Scientist: The target is the abasic site processing protein, with this sequence: MTGRLYITAASVEQAVPDLYVPTDVISGVNMAPRQPLSVIRLEAARPTLGNAFWGLTPPWLTVLDQAPHCARAEGLAQRPMFRDAICSRRCLVPAAGVYAWQPRPGYKQPHLITHADRRPMLLAGIWCRFHTTLTDYNDSFALITVPSPAFLEPLSDRLPALITREDAHRWLDPQTPQEAVSDMLMPASRELLGAFPVSRRVNNPREQDPSCAHPIGIMRRDKPEQEI

The starting design is a 90-residue minibinder: ERKFKLTFIVVNGDNTTTKEVIATESEIEKEIDKNVKEFAEDLKKQGRDVTYEIYKEQEEEDGSQLYAIDFPDKNYKPVYGVVIVTPIEN

This is the structural model for those sequences.
């Protein structure tokens, strides 16, 4: 289950063209659920950076520490809990990488999943607004997940859905038809992704040393051997 | 065997109903199905023609789980909600 992100100022600031940044960028080497993250939404026809709590909290959910931080893409538009959000409240979470854990005898080996060329990942999300007063509110979000490509299955059976930079504006636009939204949630090309092992220090979610994201082994890329 | 608190939160229009049940780890899914079926039966007693669907959405390393529940209905706005599964501390 997706629950750790590597977010850099560069991955946020370079996520999409013409990004309006009216608020501080939230970044960190080992970002876990149940905290605010920087999210991109369309405001006045422009991609705009804002904050939202990682844990989708509709008004009726009274147990905040159990809010869903992921939602499966399968059947998303038909599920009452998520239907309105996928229809009109989509967002993007810019990240440098996504952590995943490979089971090993007696321990779990963390890996960082990135684009093979290390460009920013645009993670698909849905959000909602919870009003605390007539004028005050908190925003929250969940990442949308899809099945992992085959070469990443040993690390996780699911991965956040990746939106291409080309599709970013259409993904964010609440007017985009649902069939186009569904098409954008197709799994990203495996040839564009890589994964490398990192220090087990990242297992502690309070560990924030930059070395958490440093490779301790070779990046594996999904490149069909028959192409050489 | 580990014990878990199951918190059901069911949304029906503007009304929200909450119920808590204790289950052992091996009986979590059985208890969820039993209680969701009871909610569906209560809706049927109110004259609604409903079924129920249960989806496991999330599981954490500490054993916490989240399930979504839906009660599709041809004639009325859907009733829906979640089951929040939390480990009980000693």
């Amino acid at each position: 289950m997706t629950g750790r992100l590597y977010i850099t100022a560069a991955s946020v600031e370079q996520a999409v063209p013409d990004l309006y940044v009216p608020t501080d960028v939230i970044s960190g080497v080992n970002m876990a659920p149940r905290q605010p993250l920087s999210v991109i939404r369309l405001e006045a026809a422009r991609p705009t950076l804002g904050n939202a709590f990682w844990g989708l909290t509709p008004p009726w959910l009274t147990v905040l520490d159990q809010a869903p931080h992921c939602a499966r893409a399968e059947g998303l538009a038909q599920r009452p809990m998520f239907r309105d959000a996928i229809c009109s409240r989509r967002c993007l979470v810019p990240a440098a990488g996504v952590y995943a854990w490979q089971p090993r005898p007696g321990y779990k080996q963390p890996h960082l999943i990135t684009h093979a060329d290390r460009r920013p990942m645009l993670l698909a999300g849905i959000w909602c607004r919870f009003h605390t007063t007539l004028t005050d509110y908190n925003d929250s979000f969940a990442l949308i997940t899809v099945p992992s490509p085959a070469f990443l299955e040993p690390l996780s059976d699911r991965l956040p859905a990746l939106i291409t930079r080309e599709d970013a504006h259409r993904w964010l636009d609440p007017q985009t038809p649902q069939e186009a939204v569904s098409d954008m949630l197709m799994p990203a090309s495996r040839e564009l992704l890589g994964a490398f092992p990192v220090s087990r220090r990242v297992n502690n979610p309070r560990e924030q040393d930059p070395s958490c994201a440093h490779p301790i082994g070779i990046m594996r890329r999904d490149k069909p051997e028959q192409e050489i | 065997e580990r014990k878990f608190k199951l918190t059901f939160i069911v949304v029906n229009g503007d009304n929200t109903t909450t119920k808590e049940v204790i289950a052992t780890e091996s009986e979590i899914e059985k208890e969820i199905d039993k209680n969701v079926k009871e909610f569906a039966e209560d809706l049927k007693k109110q004259g609604r023609d409903v079924t129920y669907e249960i989806y496991k959405e999330q599981e954490e390393e500490d054993g916490s789980q989240l399930y979504a529940i839906d009660f599709p209905d041809k004639n009325y706005k859907p009733v829906y909600g979640v089951v929040i599964v939390t480990p009980i501390e000693n």

Where do they meet?

Colleague: Every structure and binding effect here is predicted, and none is measured. The binder lays its strands mostly against target loops. Its Ile9, Val11, Tyr80 and Val82 gather around the target's Trp60, while its Gln58 and Leu66 rest on the target's Pro68. Binder Tyr55 and Glu57 meet target Arg79, and binder Asp70 lies against target Pro80.

Scientist: Is the K56H+I69F variant a gain, a loss or neutral for binding?

Colleague: A large predicted gain, so it becomes the incumbent. On binder strand 3, Lys56 only grazes the target's Arg72, whereas His56 makes a backbone hydrogen bond to it, and neighbouring Glu57 gains a salt bridge to that arginine. On strand 4, Ile69 has no steady target contact and Phe69 only brushes target Pro80, so the ring may act by supporting the sheet. The pair leaves each mutation's share open.

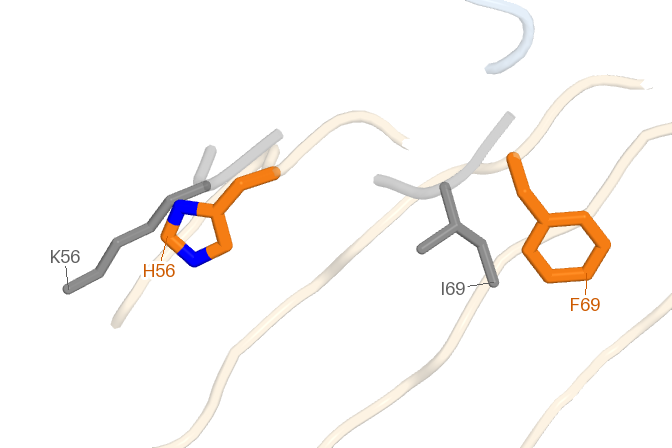
Close-up of K56H+I69F, with old side chains gray and new ones orange; target residues, blue in close-ups, are too distant to appear here. These views use one predicted model apiece and draw its polar contacts as dashes; only those that persist from model to model count as bonds in the text.

Scientist: If Y55D+H56L were adopted, would it be worth keeping?

Colleague: No, predicted binding declines. The binder's Tyr55 lies across the target's Arg79 and Pro80, but the short aspartate hardly reaches Arg79. Leu56 loses the backbone hydrogen bond to target Arg72. Leucine has the same backbone groups as histidine, so that loss suggests the strand sits differently.

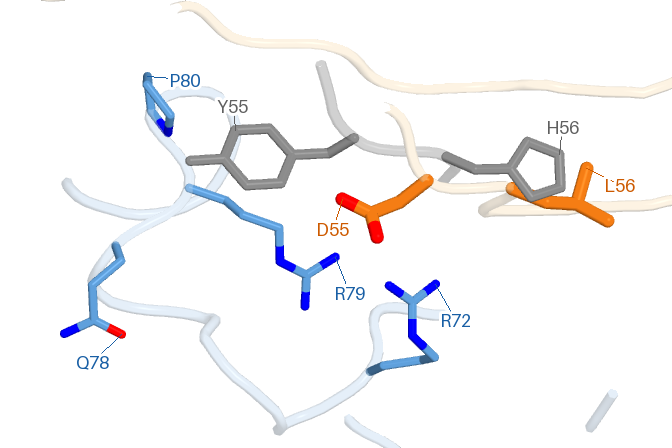
Y55D+H56L beside target Arg72, Arg79 and Pro80.

Scientist: What does Y55E+D70W do to complex formation?

Colleague: It is predicted to be strongly disfavoured. Binder Glu55 forms a salt bridge with target Arg72 and still meets Arg79, but leaves Pro80. Binder Trp70 covers the target's Arg79 and Pro80, yet cannot replace the salt bridge from Asp70 to target Arg83. The new contacts apparently fail to repay the old.

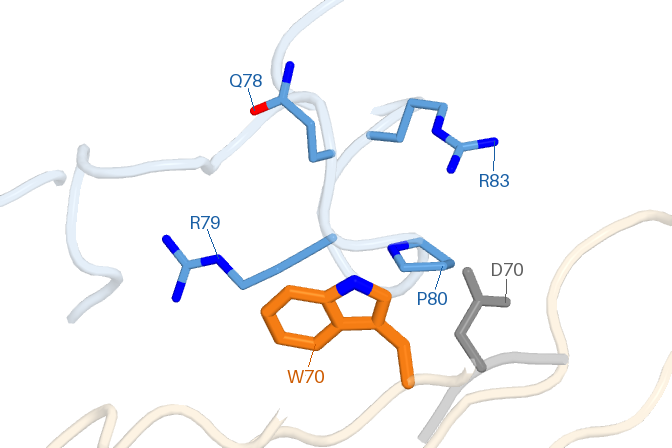
D70W beside target Arg79, Pro80 and Arg83.

Scientist: How would you label V11A+I84Q for binding?

Colleague: A large computed loss. Ala11, on binder strand 1, still touches target Trp60. On strand 5, Gln84 trades isoleucine's packing against the target's Val63 and Gln66 for a hydrogen bond to its Asp65 backbone. Strand 3 also loses its bonds to target Arg72. Both mutations remove nonpolar surface, and either could be responsible.

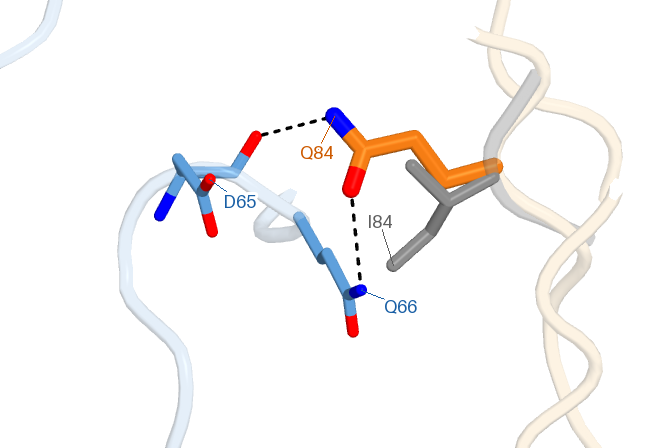
I84Q near target Asp65 and Gln66, with the old binder laid onto the new pose.

Scientist: Would E60T be worth keeping?

Colleague: No, binding is expected to weaken. Glu60, on binder strand 3, skims the target's Arg34 and His69, while threonine skims its Gln66. Farther off, the salt bridges to target Arg72 and Arg83 disappear. The acid may help position the strand against this basic surface despite little direct contact.

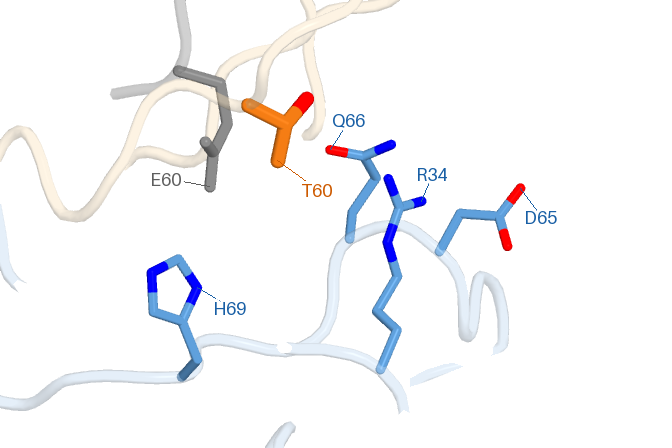
E60T with target Arg34, Gln66 and His69.

Scientist: What is the prediction for the complex with Y55L+D70I?

Colleague: Its formation is predicted to be strongly disfavoured. The mutations remove the binder's ring against target Arg79 and Pro80, and the acid paired with target Arg83. Aliphatic side chains cannot supply that chemistry, but the variant has no reliable placement, so its contacts are unknown.

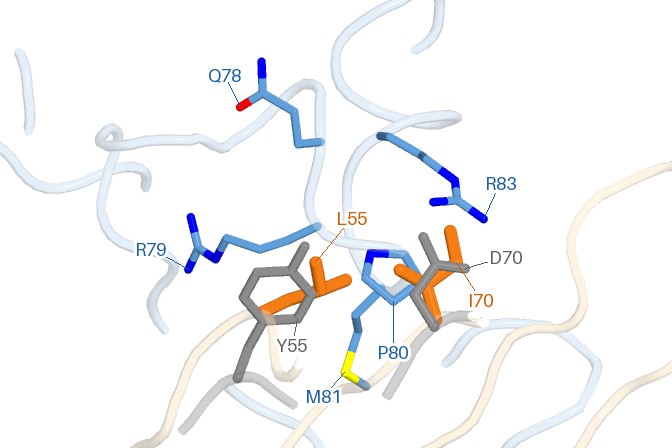
Y55L+D70I laid onto the earlier design's pose, near target Arg79, Pro80 and Arg83.

Scientist: Gain, loss or neutral for F69L?

Colleague: A large loss in modelled binding. The binder's Phe69 only brushes target Pro80, and leucine makes no steady contact. Yet binder Tyr55 leaves that proline, and His56 and Glu57 lose their bonds to target Arg72. This single mutation shows that Phe69 matters, plausibly because its ring braces the neighbouring strand.

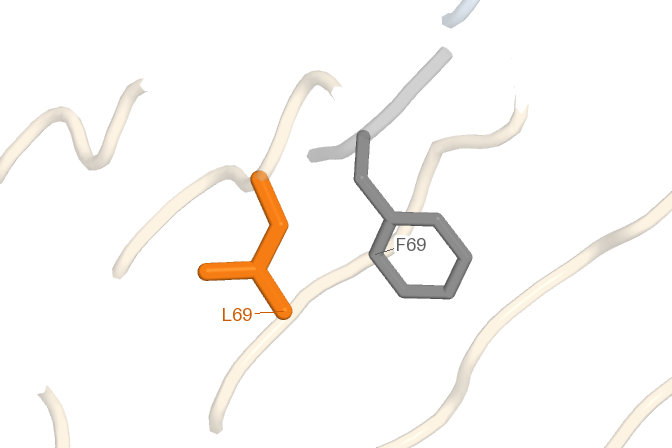
F69L, with no target residue near enough to draw.

Scientist: Is there a case for adopting I9V+L66I?

Colleague: No, predicted binding falls. Binder Ile9 lightly touches target Trp60 and Leu61, and valine grazes only Trp60. On strand 4, Ile66 keeps leucine's contacts with the target's Pro68 and Met81 and adds its Gln66 and Ala67, while binder Ile84 leaves target Val63. These contacts do not clearly explain the decline.

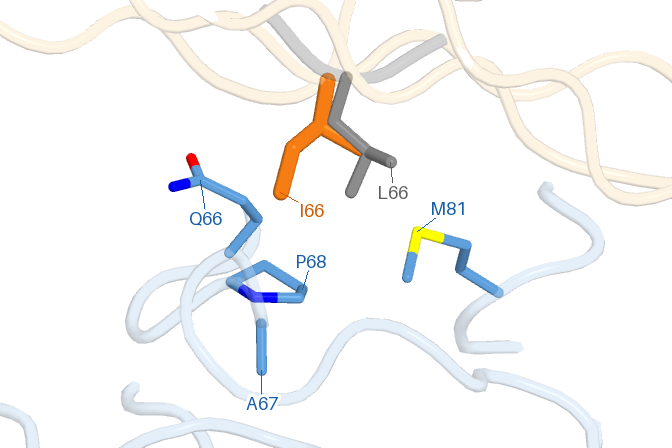
L66I among target Gln66, Ala67, Pro68 and Met81.

Scientist: How does L66F+T86N affect complex formation?

Colleague: It is predicted to be disfavoured. Binder Phe66 meets target Pro68 and Met81 as leucine does, while Asn86, on strand 5, loses most of threonine's contact with target Gln66. Binder Glu57 also parts from target Arg72 and Phe82. The bulkier ring may displace the sheet, though its effect is not isolated.

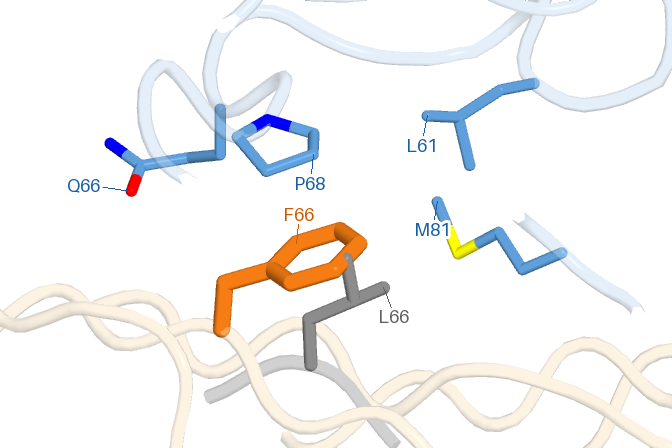
L66F among target Leu61, Gln66, Pro68 and Met81.

Scientist: Which label fits A68R?

Colleague: A large predicted loss. Ala68, on binder strand 4, sits just within reach of target Pro80. The arginine variant cannot be placed with confidence, so I can only infer that a long, positive side chain is crowded here or repelled by the target's arginines.

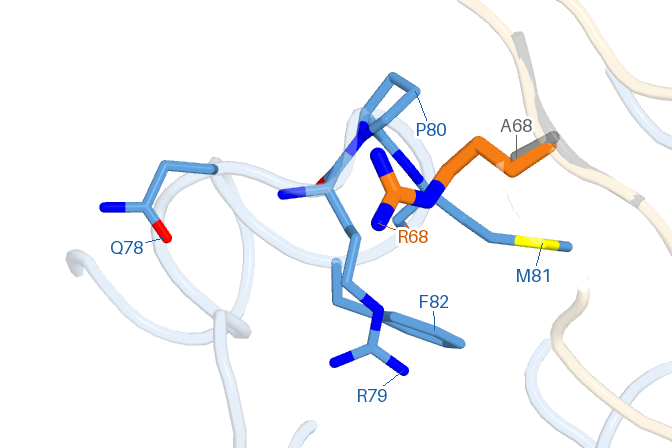
A68R laid onto the earlier design's pose, near target Arg79, Pro80 and Met81.

Scientist: If Y80P were adopted, would it be worth keeping?

Colleague: Yes, predicted binding improves, and it joins K56H+I69F in the incumbent. On binder strand 5, Tyr80 hydrogen-bonds to target Trp60 and rests against both that ring and the target's Pro80. The new proline keeps only the Trp60 packing. Elsewhere, binder Gln58 bonds to the backbone of target Gln66, Leu66 reaches target Leu64, and Val82 swaps target Met81 for Leu61. Binder Ile84 leaves target Val63 and Gln66. Proline often disrupts strands, but here its compact ring may let the target loop settle better.

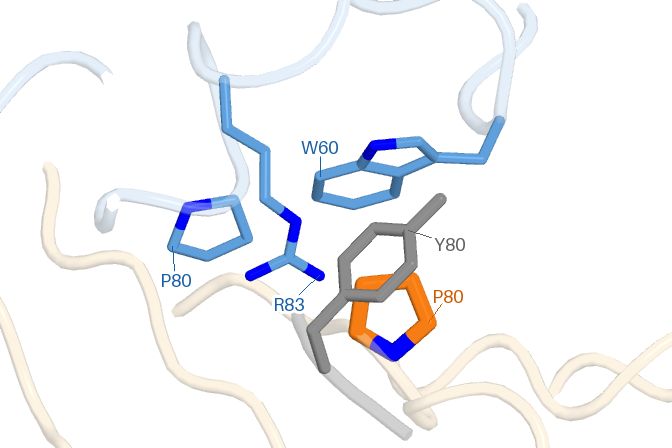
Y80P beside the target's Trp60, Pro80 and Arg83.

Scientist: What do you predict for the complex with F69E+G81S?

Colleague: Its formation is expected to be strongly disfavoured. Binder position 69 still grazes target Pro80, and position 81 still grazes target Trp60. However, binder Val11 leaves Trp60, and Gln58 loses its bond to target Gln66. A charge replacing the presumed bracing ring could unsettle the sheet, though the serine may contribute.

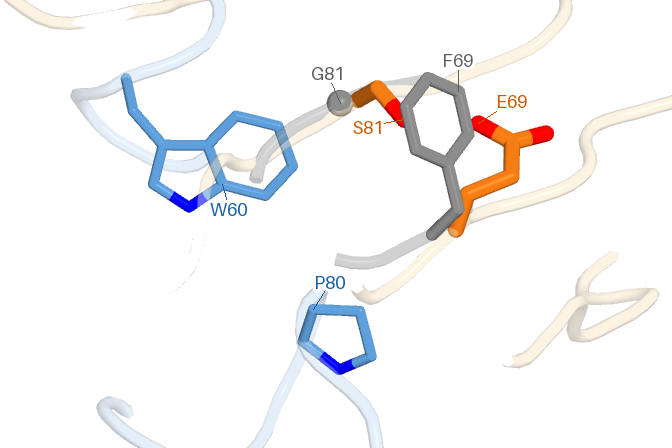
F69E+G81S with target Trp60 and Pro80.

Scientist: Is V11F a gain, a loss or neutral?

Colleague: A loss in computed binding. Binder Phe11 keeps valine's contact with target Trp60 and adds Leu61, but the binder's Leu66 and Ile84 both leave target Leu64. Extra bulk at one part of the loop may pry another part away.

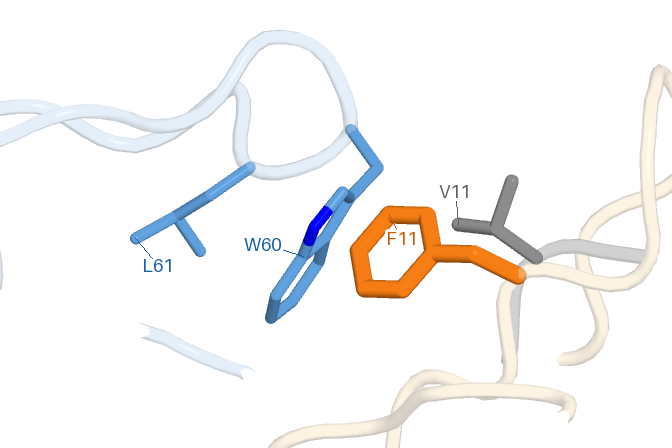
V11F against target Trp60 and Leu61.

Scientist: Would F69I+D70E be worth carrying forward?

Colleague: No, predicted binding drops sharply. Binder Glu70 keeps aspartate's contact with target Pro80 and its salt bridge to Arg83, and Ile69 brushes that proline just as phenylalanine does. The contacts offer no explanation. Losing the ring fits the F69L result, but the longer acid may also cost something.

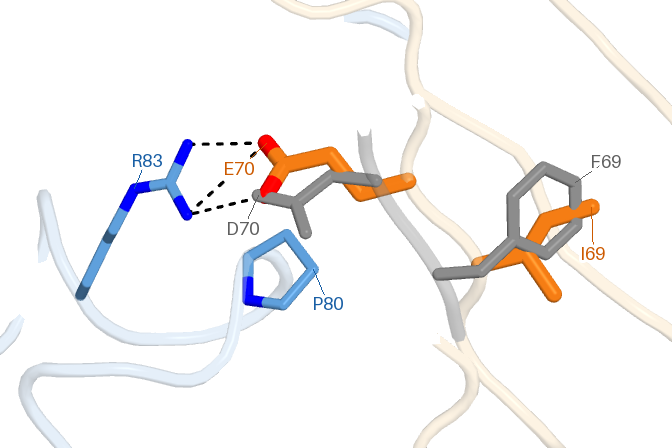
F69I+D70E near target Pro80 and Arg83.

Scientist: How does complex formation fare with A68L+V82F?

Colleague: It is predicted to be strongly disfavoured. In the incumbent, binder Ala68 nestles against target Met81, and Val82 against target Trp60 and Leu61. Enlarging both may overfill the interface, but there is no dependable pose to confirm that.

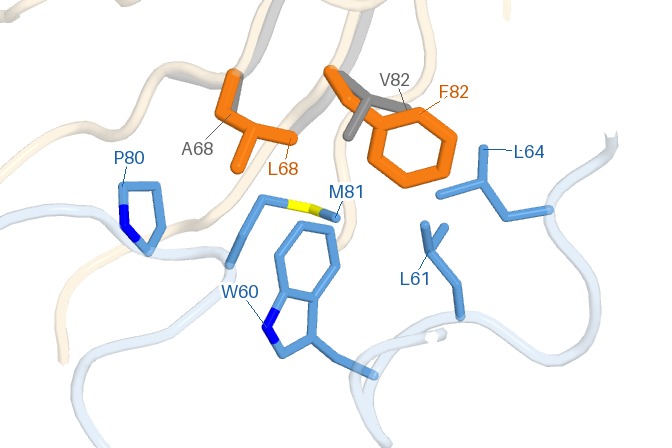
A68L+V82F laid onto the earlier design's pose, near target Trp60, Leu61 and Met81.

Scientist: How would you label Y55D alone?

Colleague: A predicted loss. Binder Asp55 still touches target Arg79 but forms no salt bridge, and gives up tyrosine's contact with target Pro80. Binder Val11 also leaves target Trp60. A broad ring seems to suit this spot better than an opposite charge.

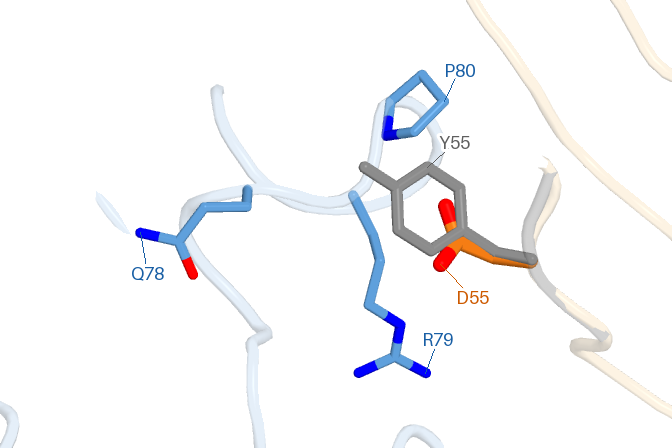
Y55D beside target Gln78, Arg79 and Pro80.

Scientist: Which design comes out best overall?

Colleague: K56H+I69F+Y80P, which is predicted to bind far better than the start and has a confidently modelled interface. Its sequence is: ERKFKLTFIVVNGDNTTTKEVIATESEIEKEIDKNVKEFAEDLKKQGRDVTYEIYHEQEEEDGSQLYAFDFPDKNYKPVPGVVIVTPIEN

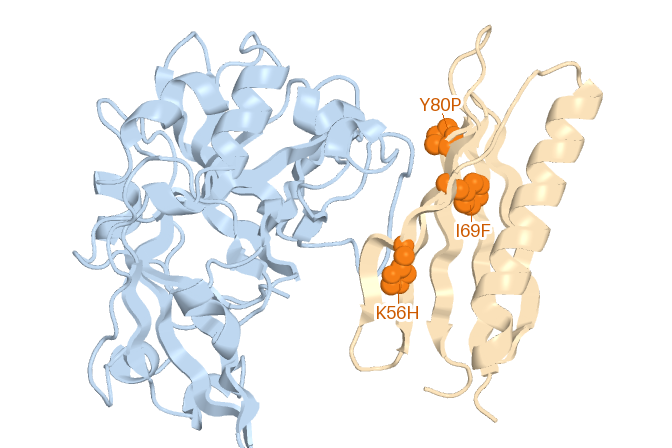
The whole final complex, with the target pale blue, the binder pale orange and side chains that differ from the start as orange spheres.

Scientist: So what does this target want from a binder?

Colleague: The predictions favour compact nonpolar side chains against the target's Trp60, Leu61, Leu64, Pro68 and Met81. The binder supplies Ile9, Val11, Leu66, Ala68, Pro80, Val82 and Ile84. For the target's arginines, they favour well-placed acids: binder Glu57 with Arg79, Glu60 with Arg34, and Asp70 with Arg83. Binder Tyr55 spans target Arg79 and Pro80, while His56 and Gln58 add hydrogen bonds involving backbone. Phe69 is favoured even though it scarcely meets the target.

They argue against extra bulk at binder positions 11 and 68, an acid at 55, and losing the ring at 69. An added contact is no guarantee of improvement, since several variants gain one while loosening another part of the interface.